# Shaping a nanobody against a Pasteurella STAS-like protein

The target is a STAS-like domain-containing protein from Pasteurella, possibly just one domain of it. The site is mostly helical and mixes hydrophobic patches with positively charged side chains.

Target sequence: METVKILEILGDSPMARSQAKTIAKILPHQGNIQVDFKDVQIVGQGFADQLFRVFKNEHPNVNLIPINMSEDVEFMVRHVGGI

Starting nanobody: QVQLVESGGGLVQPGGSLRLSCAASGSSGYFIGMGWYRQAPGKQRELVAHILGYVIPEYADSVKGRFTISRDNAKNTVYLQMNSLKPEDTAVYYCNEEVEEDYDPDSEPVKIETSWGQGTQVTVSS

Predicted complex (target, then binder):
């Protein structure tokens, strides 16, 4: 199972859709992928929507599994329908 | 306003090495990446090496194995270590930074701002 660590790639507050596109560029296009939010404080709605809705719709064989979310991150991921 | 200050260019013999640096200051917006492009006389500017986010390197095929890009996040500075230099590496090397201008979850199209340094000359000649 592959793991992508958000903190080391984008820092603790990814906000923008283009930052999610940076993550999507290095993701496999199928399979289970852990998205590790350890020490990420907050994410923006654009970031979360682009990663958990838009990318998922473009690649329906991918299963993104967010882990280690703060309360603020989990709220946003749920808000955009990612879980 | 972002300012990108390049340094480290110069004249070097084939097979030699140079290290370029680019310090960014005054950045605004949401960081996407930084990197190096080059332009030889009469040619279009081309990618050399880029770091996506803070850590993910990309390289043009022509420099893989010879050039290494790295970043010092505390200083907002990227470095390009250029080894085994060839005459075809002769060009003006430009640092760039990409950011998404202002966050807007409903924005389409996404507004990308690309900034460029003034360039540093690299000349590889016997």
């Amino acid at each position: 199972m592959e793991t992508v660590k958000i903190l080391e790639i984008l820092g603790d507050s990814p906000m923008a859709r283009s930052q999610a596109k940076t993550i999507a560029k290095i993701l496999p296009h199928q399979g289970n992928i852990q998205v590790d939010f350890k020490d990420v404080q907050i994410v923006g709605q654009g970031f979360a929507d682009q990663l958990f809705r838009v990318f998922k719709n473009e690649h329906p064989n991918v299963n993104l599994i967010p882990i280690n979310m703060s309360e603020d991150v989990e709220f946003m991921v749920r808000h955009v329908g990612g879980i | 306003q972002v300012q990108l200050v390049e340094s480290g260019g110069g004249l070097v013999q084939p097979g030699g090495s140079l290290r370029l640096s680019c310090a960014a200051s005054g950045s605004s917006g949401y960081f996407i990446g930084m990197g190096w492009y080059r332009q030889a006389p009469g040619k279009q500017r081309e990618l050399v090496a880029h770091i996506l986010g803070y850590v993910i390197p990309e390289y043009a095929d022509s420099v893989k194995g010879r050039f290494t890009i790295s970043r010092d996040n505390a200083k907002n500075t990227v470095y390009l270590q250029m080894n085994s230099l060839k005459p075809e590496d002769t060009a003006v090397y430009y640092c760039n930074e990409e950011v998404e201008e202002d966050y807007d979850p409903d924005s389409e199209p996404v507004k990308i701002e690309t900034s460029w340094g003034q360039g540093t000359q690299v000349t590889v000649s016997s």

At the start, the nanobody's CDR1 loop meets target M15, A16, S18 and Q19. CDR2 covers target E8, I9, L10, K25 and I26, while CDR3 reaches target M15 through S18 and Q45. Residues not marked as the target's belong to the nanobody, and numbering is sequential along each chain, with no antibody scheme.

Every structure and binding effect described here is computed, not measured.

## 1. V55I, E108Y and V110E

What happens when V55I, E108Y and V110E come together? V55 rests against target E8 and I9, V110 lies against target R17, and E108 has no steady partner.

Predicted affinity increases, making this the running best. I55 keeps the same neighbours, Y108 takes over the contact with target R17, and E110 forms a salt bridge with target K21. An aromatic ring beside arginine and an acid beside lysine plausibly suit this basic patch, though no swap is tested alone.

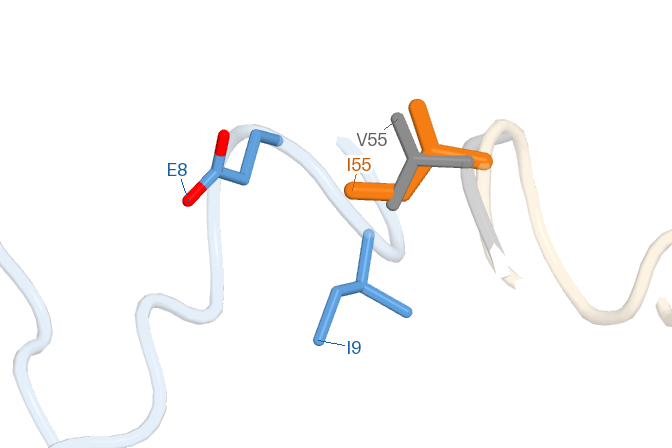
V55I beside target E8 and I9, with the old side chain gray, the new one orange and target residues blue. Only one of the repeated predictions is pictured each time, with dashes for its possible hydrogen bonds; the description keeps to bonds found in a majority of the models.

## 2. G33A and Y103E

Do G33A and Y103E matter, given that G33 makes no steady contact and Y103 only grazes target G46?

The pair is predicted to stabilize the complex, and both swaps carry forward. Neither new residue holds a steady contact with the target, so the contacts do not explain the gain.

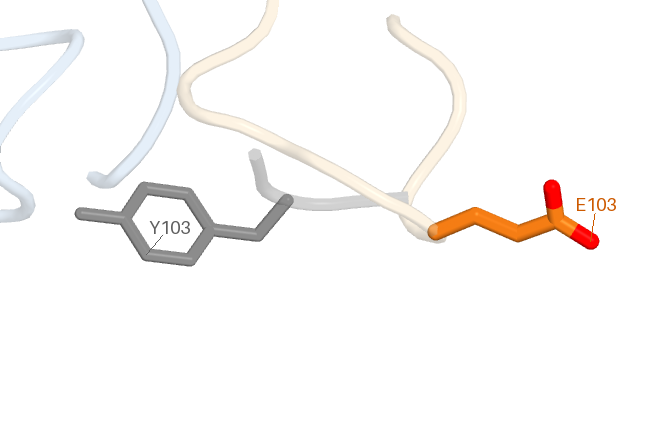
Y103E, with the old binder laid onto the new pose and no target residue close enough to draw.

## 3. L52G, P105I and Y108R

How does the complex respond to L52G, P105I and Y108R? L52 leans on target K25 and Y108 on target R17, while P105 brushes target M15, A16, R17 and G46.

Predicted affinity decreases sharply, and the running best stays. The design cannot be placed reliably, so its contacts are unknown. Glycine may leave a gap, isoleucine may loosen a loop that proline restrained, and R108 may repel target R17.

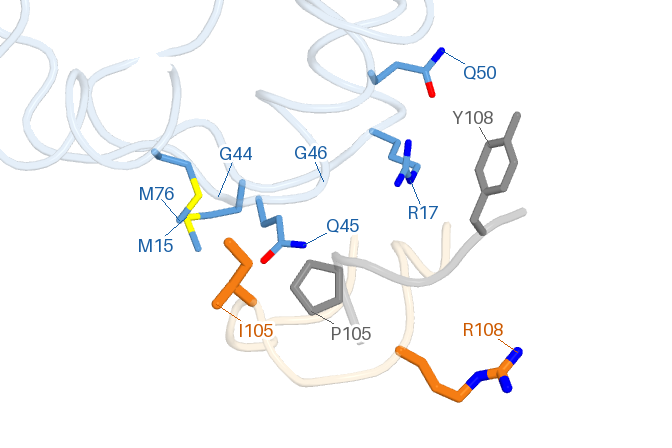
P105I and Y108R laid onto the earlier design's pose, near target M15, R17, Q45 and G46.

## 4. E101V and S107N

What follows from E101V and S107N? E101 has no steady target contact, while the backbone of S107 hydrogen-bonds to target R17.

Predicted affinity rises, and both swaps join the running best. Neither new residue engages the target steadily, but their neighbours change partners. Y108 and the P105 backbone now hydrogen-bond to target R17, and P105 meets target Q45, while D106 loses its bond to the backbone of target G46. The benefit may come from CDR3 settling differently.

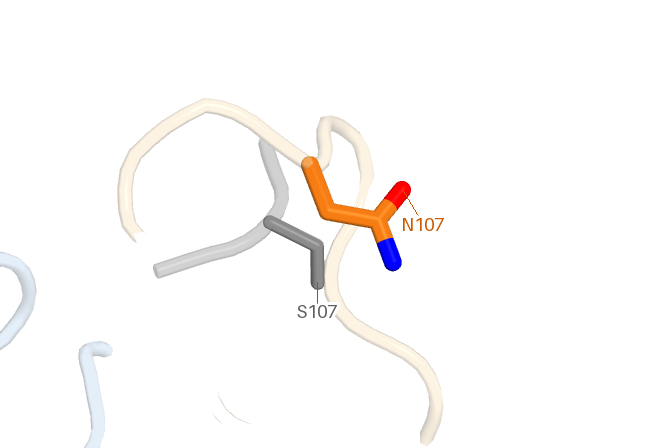
S107N, with no target residue close enough to draw.

## 5. Y30K and E103Q

What do Y30K and E103Q do beside target M15 and A16? In the running best, both old residues touch that pair, and E103 also hydrogen-bonds to the backbone of target G46.

The swaps are predicted to destabilize the complex greatly and are dropped. K30 keeps its neighbours, but Q103 retains only target A16. The F31 backbone loses its bond to target Q19, although E110 gains packing against target K21. Both swaps make the nanobody more positive, which may be unwelcome near target R17.

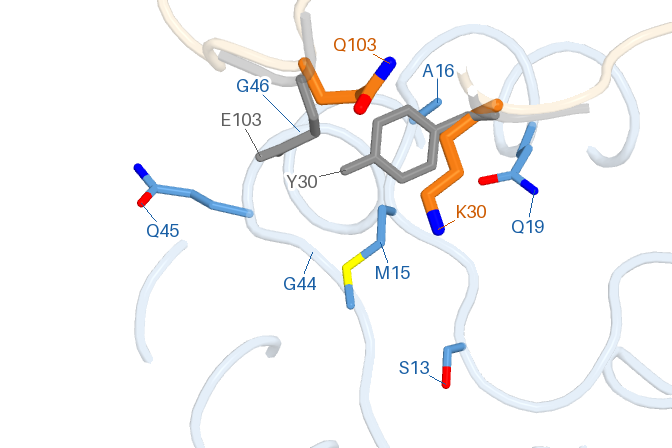
Y30K and E103Q with target M15, A16, Q19 and G46.

## 6. F31Q, G53N, E110F and I112L

Where do F31Q, G53N, E110F and I112L lead? The F31 backbone bonds to target Q19, and E110 pairs with target K21. G53 lightly touches target I9, L10 and T22, as I112 does target S18.

Predicted affinity falls steeply, so none is kept. No dependable bound structure emerges. Phenylalanine cannot form the salt bridge, and asparagine may crowd the space at position 53, but these possible causes cannot be separated.

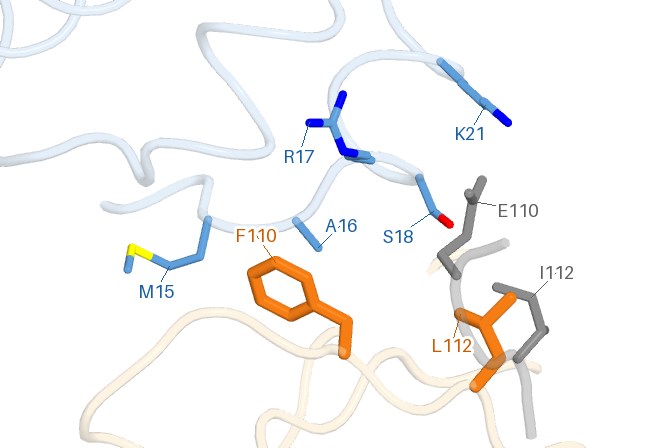
E110F and I112L laid onto the earlier design's pose, near target R17, S18 and K21.

## 7. Y30P, L52E and I56Y

What is the effect of Y30P, L52E and I56Y? Y30 covers target M15 and A16, L52 meets target K25, and I56 sits against target I9 and I26.

A large decrease in predicted affinity leaves the running best unchanged, and the design's position on the target is uncertain. Proline may distort CDR1, and tyrosine may be too bulky for its hydrophobic patch. Any attraction between E52 and target K25 appears insufficient to compensate.

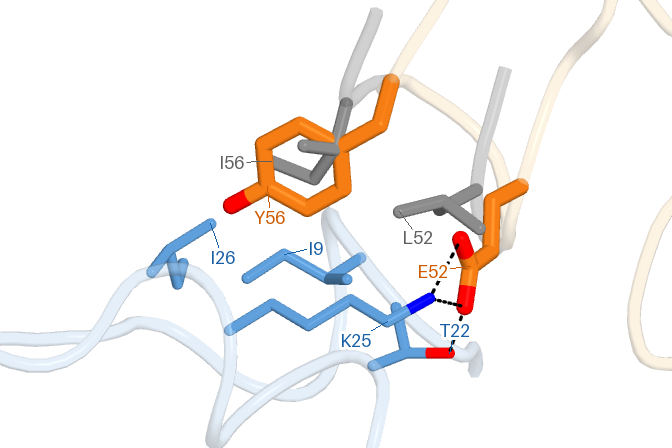
I56Y and L52E with target I9, T22, K25 and I26.

## 8. Y54N, I56V and I112E

How do Y54N, I56V and I112E fare? Y54 lies across target I9, L10 and G11, with a backbone-to-backbone hydrogen bond to target I9. I56 contacts target I9 and I26, and I112 skims target S18.

This design is predicted to destabilize the complex strongly and is set aside. N54 keeps the backbone bond but no longer reaches target L10 or G11. V56 keeps its partners, and E112 hydrogen-bonds to target S18. Elsewhere, F31 loses its bond to target Q19, and P105 its hold on target R17 and Q45. Smaller CDR2 side chains probably bury less surface, which may explain part of the loss.

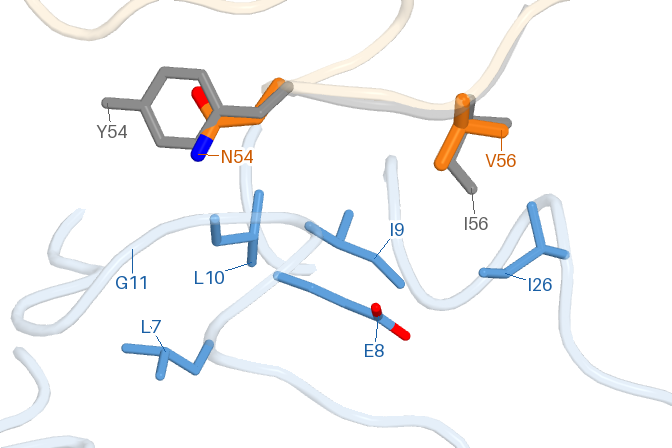
Y54N and I56V with target I9, L10, G11 and I26.

## 9. Y54R and I55T

What changes with Y54R and I55T? Y54 spans target I9 through G11, and I55 rests on target E8 and I9.

Predicted affinity is about the same, so the running best stands. R54 preserves the backbone bond and lies along target E8, I9 and L10, while T55 makes only glancing contact. E110 gains packing against target K21, and F31 loses its bond to target Q19. Arginine's long chain may replace much of the ring's packing.

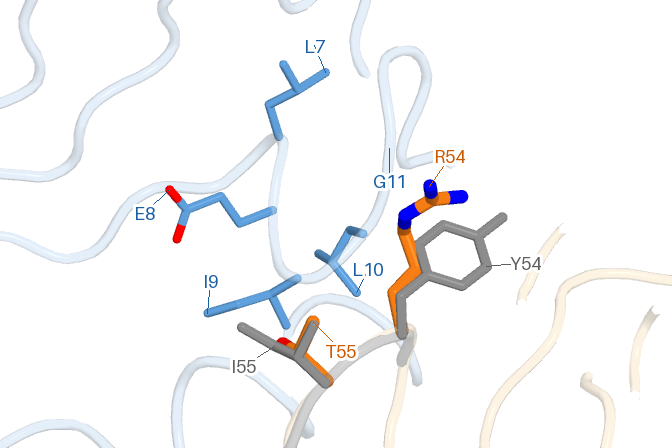
Y54R and I55T with target E8, I9, L10 and G11.

## 10. F31H and I55V

Do F31H and I55V shift the balance? F31 bonds through its backbone to target Q19, and I55 adjoins target E8 and I9.

Predicted affinity is essentially unchanged, and neither swap is adopted. H31 and V55 reproduce the old contacts. Position 31 is probably tolerant because its hydrogen bond does not use the side chain.

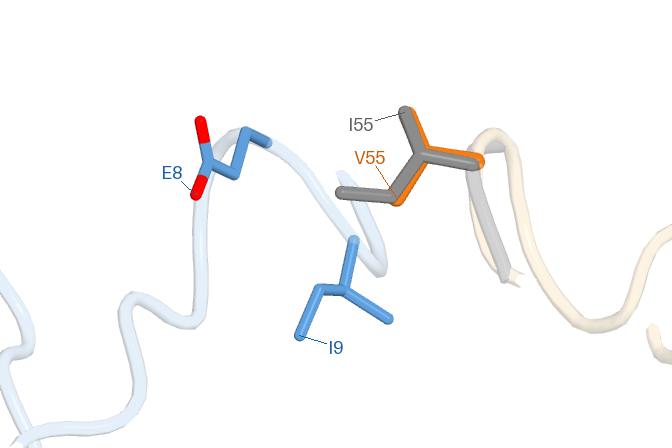
I55V beside target E8 and I9.

## 11. E58W and E110H

What comes of E58W and E110H? E58 forms a salt bridge with target K25, as E110 does with target K21.

Predicted affinity decreases greatly, and both swaps are discarded. Neither new residue finds a steady partner. P105 also leaves target Q45, and Y108 loses its hydrogen bond to target R17. The target's lysines seem to favor acidic partners, although the share of each bridge is unknown.

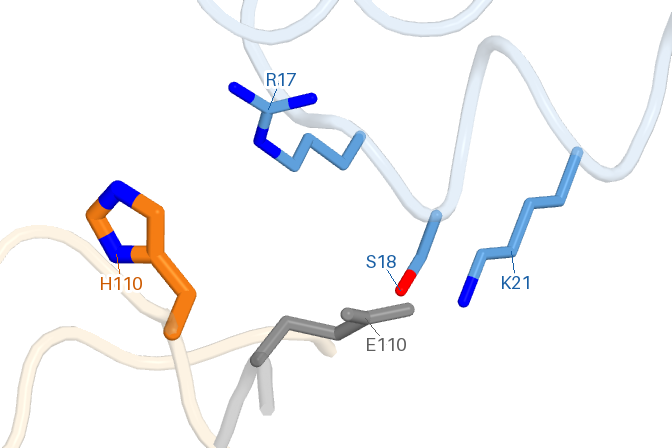
E110H with target R17, S18 and K21.

## 12. I55M and E110D

How do I55M and E110D compare with the running best? There, I55 touches target E8 and I9, and E110 pairs with target K21.

The swaps are predicted to destabilize the complex and are not kept. Yet M55 has the same neighbours, and D110 retains the salt bridge while adding a hydrogen bond to target S18. The contacts offer no clear explanation. Aspartate's shorter reach or methionine's flexibility might carry a cost.

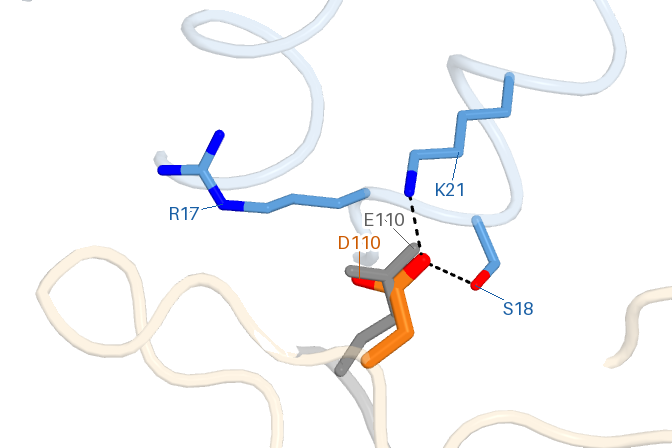
E110D with target R17, S18 and K21.

## 13. F31Y, G53R and Y54S

What do F31Y, G53R and Y54S bring? The F31 backbone bonds to target Q19, G53 grazes target I9, L10 and T22, and Y54 covers target I9 through G11.

Predicted affinity drops heavily, and the running best remains. There is no trustworthy pose to inspect. Arginine may not fit where glycine sat, and serine is probably too small to replace tyrosine's packing.

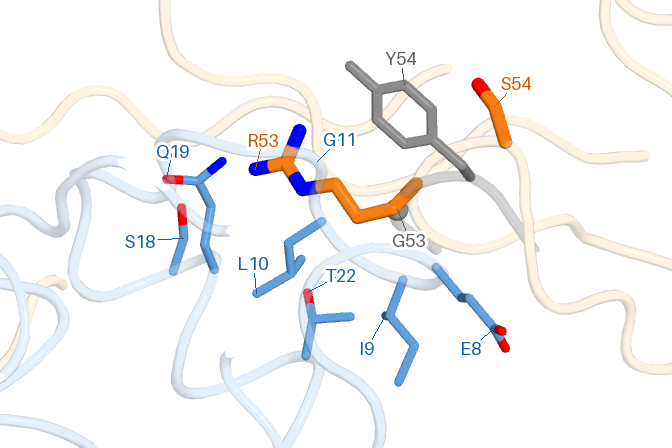
G53R and Y54S with target I9, L10, G11 and T22.

## 14. I55T, I56V and E100Q

How does the interface take I55T, I56V and E100Q? I55 meets target E8 and I9, and I56 meets target I9 and I26. E100 lies against target A16 and S18, hydrogen-bonding to that serine's backbone and side chain.

Predicted affinity decreases, so the swaps are left behind. T55 bonds to the backbone of target E8 but leaves target I9, V56 keeps its partners, and Q100 holds target S18 but loses target A16. CDR3 gains contacts with target M15, A16 and Q45 through P105 and D106, while F31, Y54 and E58 lose their links to target Q19, G11 and K25, respectively. Reduced CDR2 packing and the broken salt bridge may outweigh the gains.

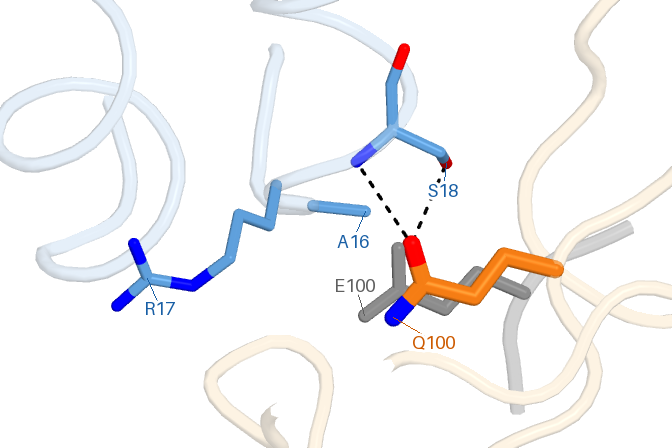
E100Q with target A16, R17 and S18.

## 15. Y30E, F31Y, I55L and I112V

What results from Y30E, F31Y, I55L and I112V? Y30 rests on target M15 and A16, and the F31 backbone bonds to target Q19. I55 contacts target E8 and I9, and I112 brushes target S18.

Together they are predicted to stabilize the complex, and this design becomes the running best. Each new residue keeps its predecessor's contacts, and E110 adds packing against target K21. Extra negative charge at position 30 may suit the basic site, consistent with the loss when lysine was included there, but no single swap can take the credit.

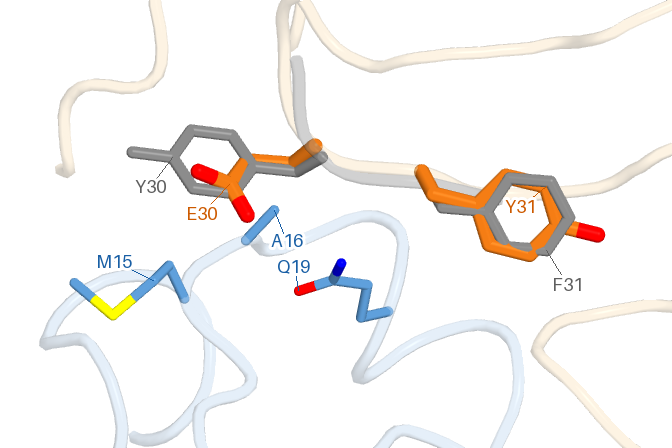
Y30E and F31Y with target M15, A16 and Q19.

## 16. L52I, Y54R, E103V and Y108E

What happens with L52I, Y54R, E103V and Y108E? L52 touches target K25, Y54 spans target I9 through G11, E103 meets target A16, and Y108 lies against target R17.

Predicted affinity decreases sharply, and no swap carries forward. The bound arrangement is too uncertain to give contacts. Y54R was tolerated alongside I55T, so suspicion falls more on the altered shape at 52, the lost acid at 103 or the lost ring at 108.

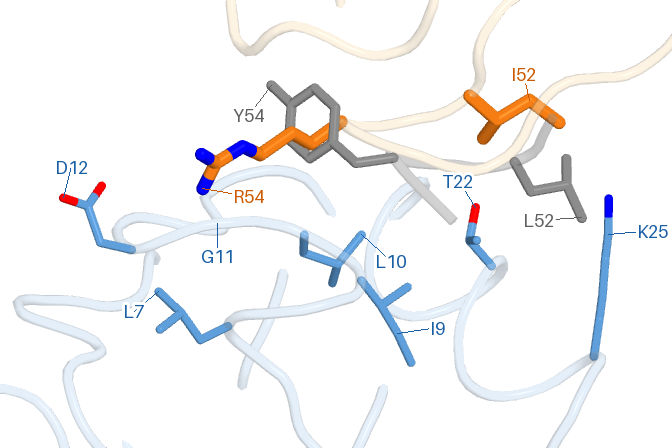
Y54R and L52I with target I9, L10, G11 and K25.

## What the predictions favor

Design 15 is the overall best, with predicted affinity far above the start. It carries Y30E, F31Y, G33A, V55L, E101V, Y103E, S107N, E108Y, V110E and I112V.

Final nanobody: QVQLVESGGGLVQPGGSLRLSCAASGSSGEYIAMGWYRQAPGKQRELVAHILGYLIPEYADSVKGRFTISRDNAKNTVYLQMNSLKPEDTAVYYCNEEVEVDEDPDNYPEKVETSWGQGTQVTVSS

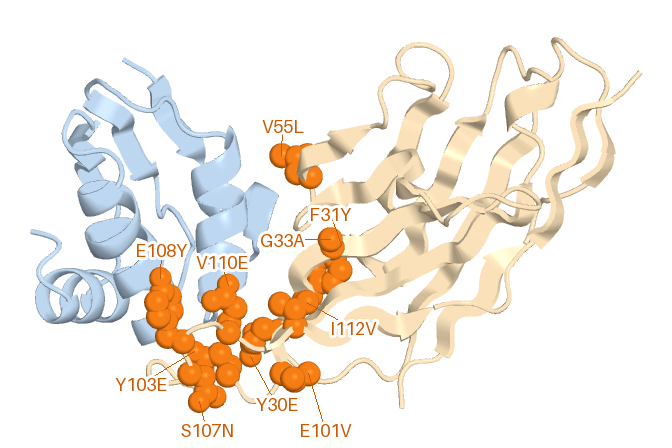
The whole final complex, with the target pale blue, the binder pale orange and side chains that differ from the start as orange spheres.

Because swaps always came in groups, preferences at single positions are inferences. In CDR2, the predictions favor hydrophobic cover for target I9, L10 and I26: a large side chain such as tyrosine at 54, a branched aliphatic one at 55 and isoleucine at 56. Beside them, they favor retaining L52 and the small G53.

For the basic and polar parts of the site, they favor glutamates at 58 and 110 facing target K25 and K21, E100 bonded to target S18, and P105 and Y108 around target R17. Glutamates also suit 30 and 103, near target A16, while position 31 bonds through its backbone and accepts several aromatic residues.

The predictions argue against removing the salt-bridging acids, adding positive charge near target R17, enlarging G53, or shrinking the side chains at 52, 54 and 56.